# Editing a minibinder against thioredoxin-like protein YLS8

The target was thioredoxin-like protein YLS8 from Magnoliopsida.

Target sequence: MSYLLPHLHSGWAVDQAILAEEERLVVIRFGHDWDETCMQMDEVLASVAETIKNFAVIYLVDITEVPDFNTMYELYDPSTVMFFFRNKHIMIDLGTGNNNKINWALKDKQEFIDIVETVYRGARKGRGLVIAPKDYSTKYRY

Starting binder: SDSEEDDEALEKEAKALMKEIKAMMKELAGNPKFAEVLRQISRRLRESVKMKNIKQKVAFLRFLVRVLKKAVADQ

The two are predicted to dock like this:
């Protein structure tokens, strides 16, 4: 059982974590532990970490402690989840117009598992962009 | 009176949540299975001391209580 996820504390540590995984997807949540969007997302991430451990590993990064990626990945949202495989950023078409990241908190753990499985399968086939198993364009309804 | 009373109530809740967290951490401290989660909680408690927004601080401490309750239940 994973209760809290590990942090990466430097840009070097982030680079090494992404490089270290030859067979697994590296999932990184950028943000702050105390942010409400991050807390909601982190609860889902922690709940699935053991289930997906054979094909994914999840890390947390505090964007004030580790500002190295802020401009490059446009880390201006309260919470950002990104996927890396074999030292490549893997994009995902979510229907939102932003293929680079998940920048909201998912509510359901199976929903996140389905996303990770989709990204993992596509990345293993050498794809740099995968299509999400669900269309998230409706999350912005007013 | 509403805003000051609300903040005073939240400050009292934060103090109660901190006591609850520390009690659960002490309960778990004897079991090495939980050593890593206790280190991670300690780091987050240090972050919470720096928080100036009392509503945000209470929400964060409530989250930490939920995490610790799961660990205690798995003991």

All structures and effects on binding described here were computed, not measured.

## The target's N-terminal loop and the patch around W34

Design 1 made the edits F34L+V37A. Binder F34, in a loop, rested against target Y3, while V37 on helix 2 touched target Y3 and L4. The modelled interface deteriorated sharply relative to the start. L34 still reached Y3, but A37 lost L4, and a new hydrogen bond from binder R44 to the target's L5 backbone did not compensate. Shrinking both side chains probably left the target's loop less well covered.

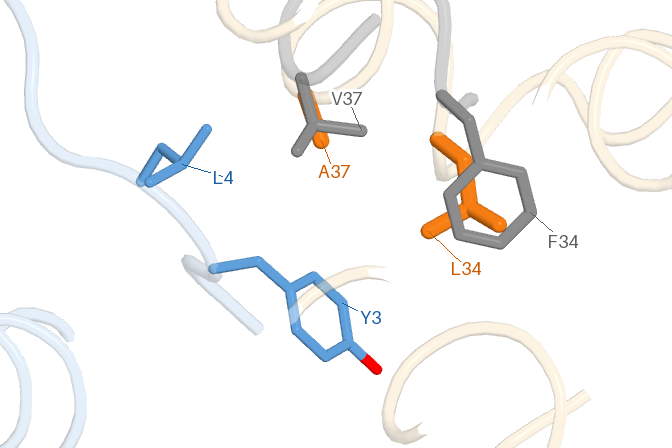
F34L+V37A beside target Y3 and L4, with old side chains in gray, new ones in orange and target residues in blue. The close-ups each come from a single predicted structure, whose polar contacts are dashed; a bond that most other predictions lack is treated as absent in the text.

Design 2 applied V37A+R43G+F60A to the starting binder. V37 lay against target Y3 and L4, R43 on helix 2 formed a salt bridge with target E65, and F60 on helix 3 covered target D33, W34 and M39. It ranked far lower. A37 and G43 had no stable contacts, A60 only grazed M39, and the binder shifted, taking its Q40 and R44 off target L4. Lost packing, a lost charge pair and a helix-weakening glycine could all have contributed.

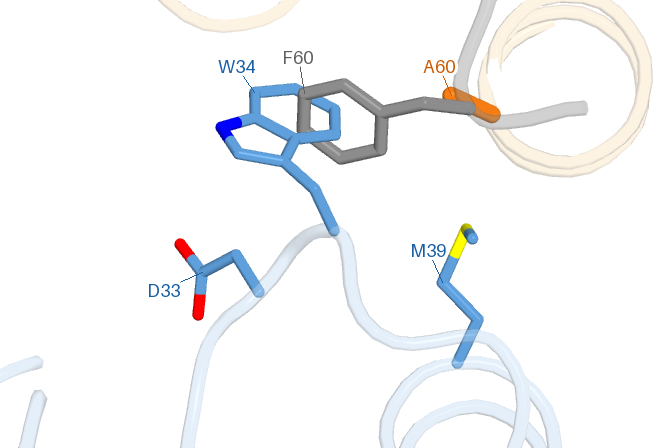
F60A with target D33, W34 and M39.

Design 3 changed helix 3 with Q56M+A59L+K70R. Binder Q56 leaned on target W34, A59 skimmed target E36 and M39, and K70 touched target Y3 while pairing with E43. The calculation strongly disfavored the combination, so the start remained the running best. No reliable binding pose emerged, leaving no contacts to explain the loss.

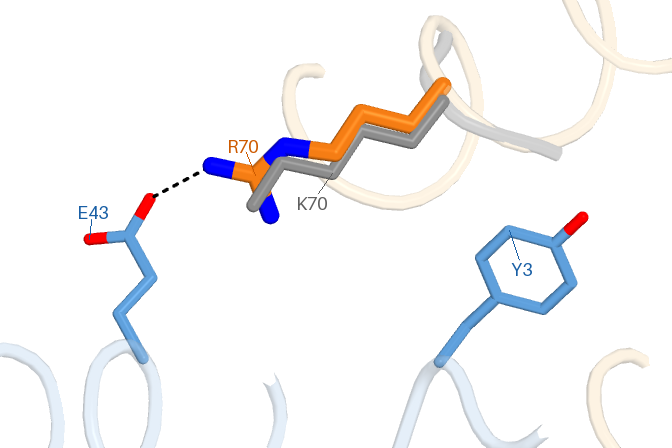
K70R with target Y3 and E43.

Design 4 introduced F34Y+S48A+F63Y. Binder F34 contacted target Y3, S48 on helix 2 had no lasting partner on the target, and F63 on helix 3 sat against target L4 and M39. These edits were predicted to boost binding, and all three were carried forward as the running best.

Both tyrosines kept their predecessors' partners, and A48 stayed clear of the target. Binder R44 gained a hydrogen bond to the target's L5 backbone, while F60 lost its packing against target M39. Tyrosine preserves the ring and adds a hydroxyl that may suit a partly exposed site, and alanine favors a helix more than serine does. Either could have helped, but no edit was tested alone.

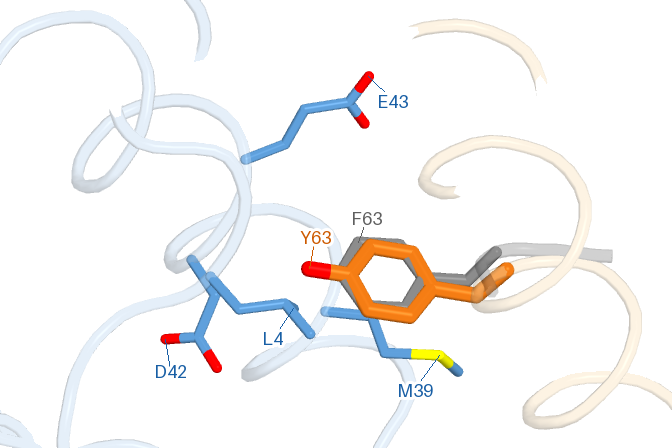
F63Y among target L4, M39, D42 and E43.

Design 5 added Q40K+I41T+A71Y to the new running best. Binder Q40 and I41, on helix 2, both touched target L4, and A71 on helix 3 lay against target Y3. The result ranked much lower. In a shifted pose, K40 packed against Y3 and L4 and hydrogen-bonded to target H7 and the L5 backbone. T41 hydrogen-bonded to Y3, while Y71 merely brushed the loop. Binder Y34 lost Y3, and R44 lost L4 and L5. The new bonds apparently could not replace the original packing, which a bulky residue at 71 may have disturbed.

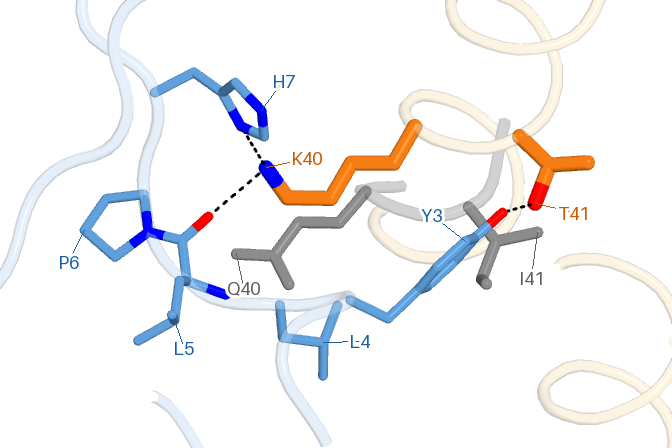
Q40K+I41T along target Y3, L4, L5, P6 and H7.

## Binder helix 3 and the target's acidic helix

Design 6 paired K22R+A59K. Binder K22, on helix 1, made no consistent target contact, and A59 only just reached target E36 and M39. Predicted binding was essentially unchanged, and neither edit was kept. R22 remained out of contact, whereas K59 packed against E36 and formed a salt bridge with it. An exposed charge pair often gains little over leaving both groups in water, which may explain the tie.

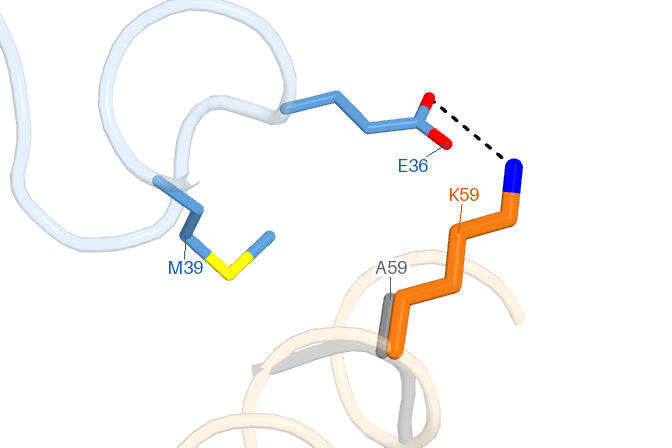
A59K next to target E36 and M39.

Design 7 combined A59R+K70A+D74E. Binder A59 sat at the edge of target E36 and M39, while K70 and D74 both lay against target Y3, D74 also hydrogen-bonding to it. The edits were predicted to diminish binding greatly. The binder could not be placed with confidence, so the cause is uncertain. Since a positive residue at 59 had been tolerated, disturbing the partners of Y3 is a plausible explanation.

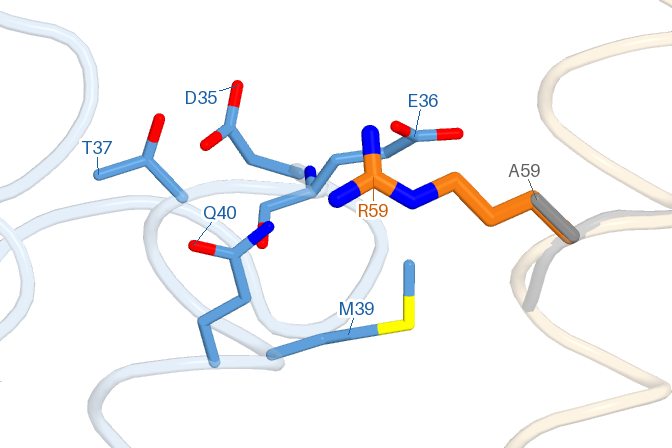
A59R, overlaid on the earlier design's pose, with target D35, E36, T37, M39 and Q40.

Design 8 carried Q40H+R66H+K70Y. In the running best, Q40 touched target L4, R66 on helix 3 paired with target E43, and K70 touched target Y3. This design ranked lower. The binder moved, bringing H40 onto Y3, H66 onto target M1 and M39, and Y70 onto M1, Y3 and L4. The E43 salt bridge disappeared, binder Y34 left Y3, and I41 and R44 left L4. Despite further new contacts from binder A59 and Y63, the rearrangement seems to have been a poor trade.

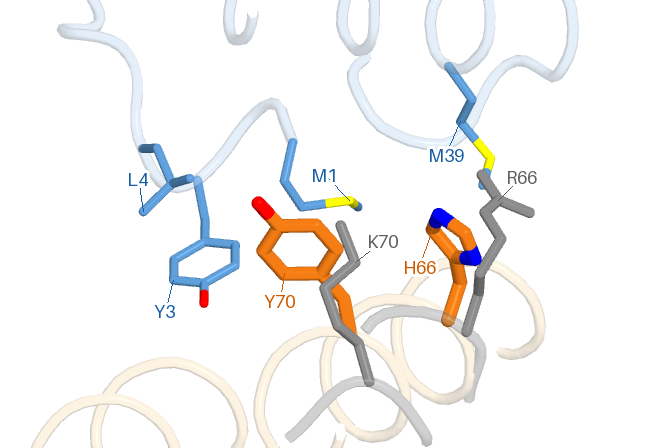
R66H+K70Y with target M1, Y3, L4 and M39, the old binder overlaid on the new pose.

## Binder helix 2 and the surface from target L4 to D33

Design 9 made Q40S+R44I on helix 2. Both original residues packed against target L4. R44 also hydrogen-bonded to the target's L5 backbone and lay along target D33, forming a salt bridge. The modelled interface deteriorated badly. S40 and I44 made only glancing contacts, although binder K70 picked up target M1. Isoleucine offers neither arginine's charge nor its hydrogen-bond donors, and both replacements were probably too short to pack well here.

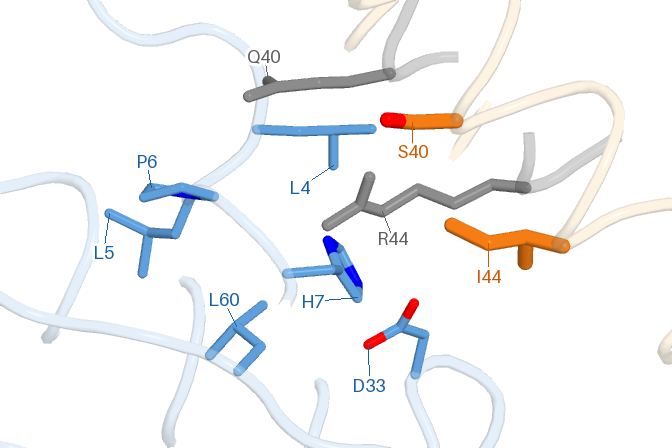
Q40S+R44I with target L4, L5, P6, H7, D33 and L60.

Design 10 tried Q40N+R44A+F60Y. Binder Q40 met target L4, R44 linked target L4 and L5 to D33, and F60 rested on target D33 and W34. It was heavily disfavored by the calculation. N40 retained L4, and Y60 kept its partners while adding target M39, but A44 no longer held on to the target. That makes the missing arginine the likeliest cause, though the edits were not separated.

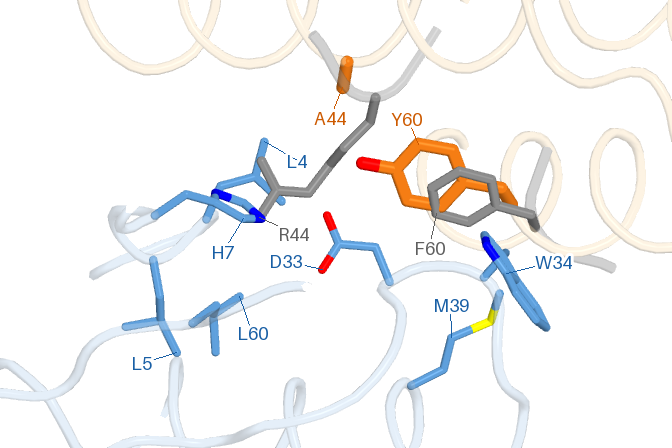
R44A+F60Y with target L4, L5, H7, D33, W34, M39 and L60.

Design 11 replaced two arginines through R44P+R66K. Binder R44 engaged target L4, L5 and D33, and R66 formed the salt bridge to target E43. Predicted binding diminished steeply. K66 preserved its bridge, but P44 scarcely reached L4. Binder Q40 and Q56 gained hydrogen bonds, while Y34 lost target Y3 and the loop residue M51 lost target W34. Besides removing arginine's interactions, proline probably distorted helix 2.

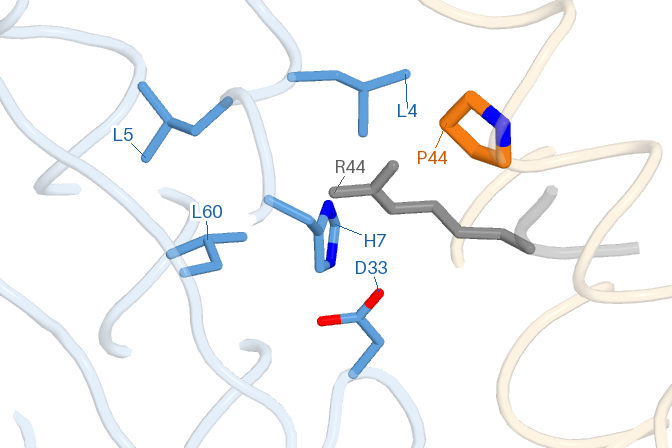
R44P facing target L4, L5, H7, D33 and L60.

## The hydrophobic contacts at target W34, M39, Y3 and L4

Design 12, A48S+F60L+Y63F, restored two starting residues and put leucine at 60. Binder A48 had no regular target contact, F60 covered target D33 and W34, and Y63 touched target L4 and M39. It ranked far below the running best. S48 stayed out of contact and F63 kept the same partners, but L60 only skimmed D33, W34 and M39. New packing of binder R44 on target H7 and A59 on W34 did not offset this. The patch probably needs a broad, flat ring, although the reversions may also have cost something.

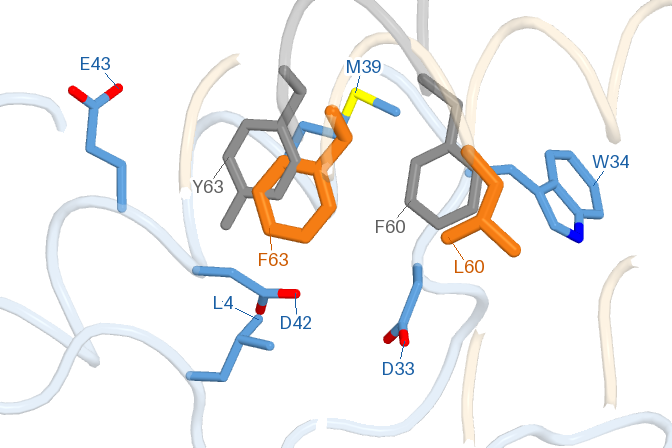
F60L+Y63F with target L4, D33, W34, M39, D42 and E43.

Design 13 exchanged two valines with V37Y+V67T. Binder V37 touched target Y3, and V67 on helix 3 touched both Y3 and L4. The calculation disfavored this pair by a wide margin. Y37 reached both target residues, whereas T67 hardly met either. Threonine is close to valine in size, so its hydroxyl may have been unwelcome in this nonpolar spot, or the larger Y37 may have crowded it.

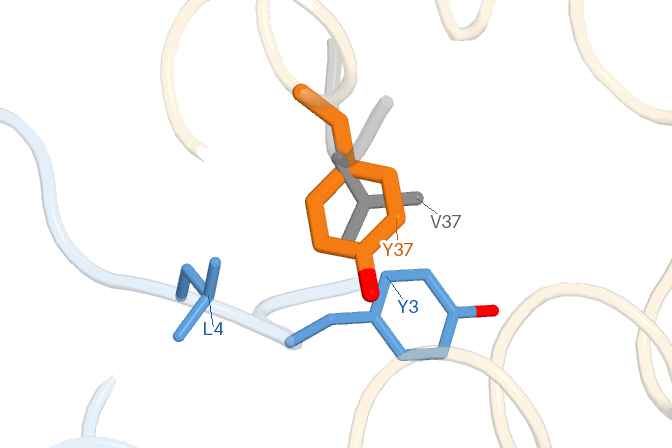
V37Y beside target Y3 and L4.

## The rim at target H9 and E65

Design 14 made R43Y+R44I. Binder R43 lay against target H9 and paired with E65, while R44 spanned target L4, L5 and D33. The modelled interface deteriorated greatly. Y43 packed against target H7, H9 and E65 and hydrogen-bonded to E65, I44 packed against L4 and H7, and binder F60 regained target M39. However, the salt bridges to E65 and D33 were gone, as was the bond to L5. Extra packing appears to be a poor substitute for positive charge beside these acidic residues.

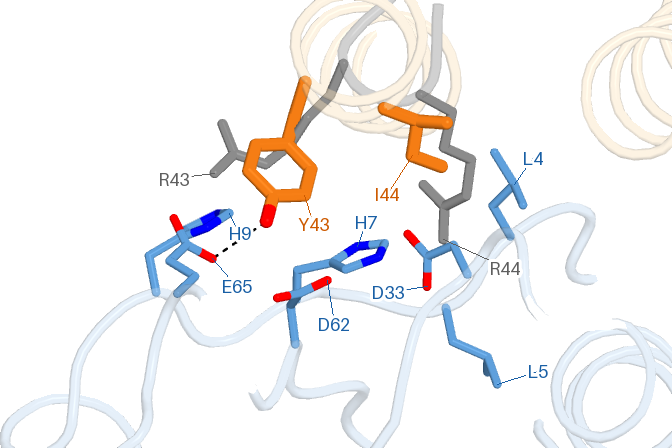
R43Y+R44I with target L4, L5, H7, H9, D33, D62 and E65.

Design 15 brought together Q40I+R43H+A59N. Binder Q40 contacted target L4, R43 contacted target H9 and E65, and A59 lightly touched target E36 and M39. It ranked much lower and gave no trustworthy pose, so contacts cannot account for the result. All three replacements are less helix-friendly than the originals, which might have played a part.

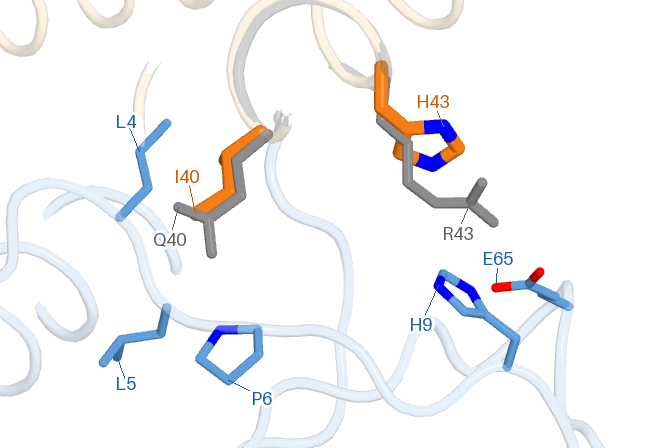
Q40I+R43H, overlaid on the earlier design's pose, with target L4, L5, P6, H9 and E65.

## Binder position 60 and the target's D33–M39 patch

Design 16 introduced V49A+F60Y. Binder V49, on helix 2, had no persistent contact with the target, and F60 sat on target D33 and W34. The modelled interface improved, and this became the running best with both edits retained.

Y60 kept D33 and W34 and also reached target M39, while A49 remained off the interface. Binder V37 lost target Y3, and R44 lost its hydrogen bond to the target's L5 backbone, suggesting that this bond was dispensable. Wider coverage by tyrosine is a reasonable explanation, and Y60 had made the same contacts in design 10, where R44 was missing. An effect of A49 on the binder's own fold cannot be excluded.

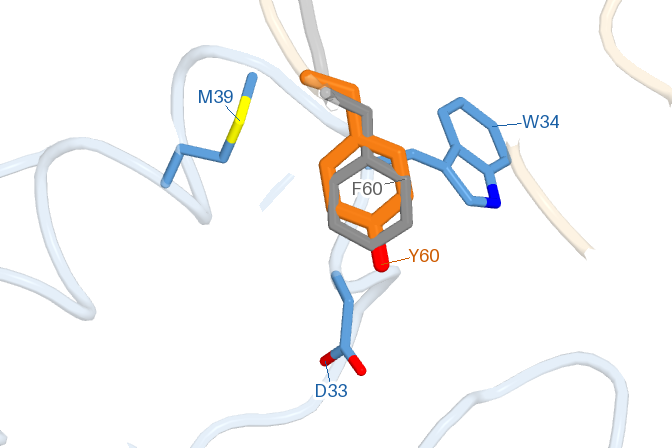
F60Y against target D33, W34 and M39.

Design 17 applied Y34L+Q40H+Y60I to that running best. Binder Y34 touched target Y3, Q40 packed against target L4 and hydrogen-bonded to the L5 backbone, and Y60 covered target D33, W34 and M39. Binding was predicted to diminish severely. With no dependable pose, there were no new contacts to interpret, but the result was consistent with earlier losses when the ring at 34 or 60 was removed.

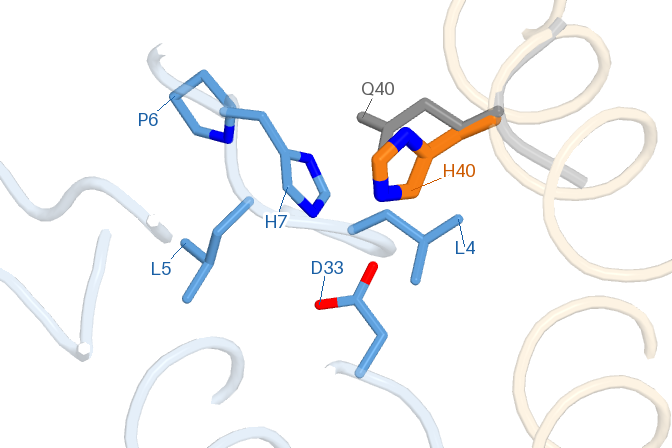
Q40H, overlaid on the earlier design's pose, with target L4, L5, P6, H7 and D33.

## The whole interface

The best design overall was design 16, which differed from the start by F34Y+S48A+V49A+F60Y+F63Y. It ranked far higher than the starting binder, and its interface was predicted with confidence.

Final binder: SDSEEDDEALEKEAKALMKEIKAMMKELAGNPKYAEVLRQISRRLREAAKMKNIKQKVAYLRYLVRVLKKAVADQ

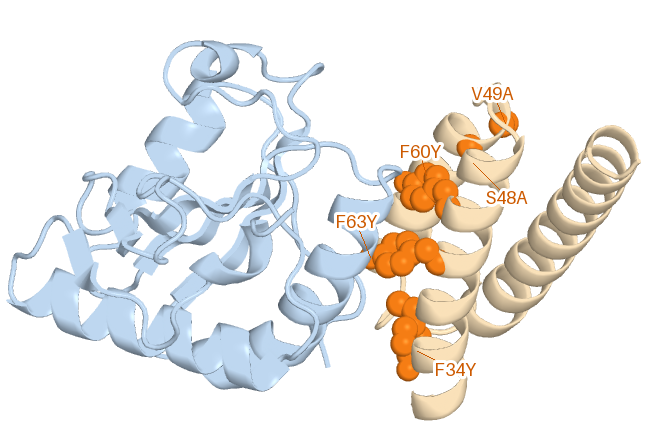
The final complex, with the target in pale blue, the binder in pale orange and side chains that differ from the start as orange spheres.

The predictions favored a close fit around target Y3 and L4. Binder Y34, V67, K70, A71 and D74 surrounded Y3, with D74 supplying a hydrogen bond, while V37, Q40, I41, R44 and V67 met L4. The preferred pattern was an aromatic ring at 34, compact nonpolar side chains at 37, 41, 67 and 71, glutamine at 40 and lysine at 70.

Aromatic residues were also favored at binder 60 and 63, where tyrosines together covered target D33, W34, M39 and E43, with binder M51 and Q56 flanking W34. The target's acidic residues were best served by positive partners, especially binder R44 for D33, along with R66 for E43. Binder R43 was also retained, ending up hydrogen-bonded to target H9.

The calculations argued against replacing R44, removing the ring at 34 or 60, putting proline or glycine in helix 2, and adding bulk beside target Y3. An extra salt bridge from position 59 brought no evident benefit. Because every design combined edits, these preferences for individual positions remain inferences. Both predicted gains came from sets that changed interface phenylalanine to tyrosine and placed alanine at a noncontacting helical site, while leaving the charged residues in place.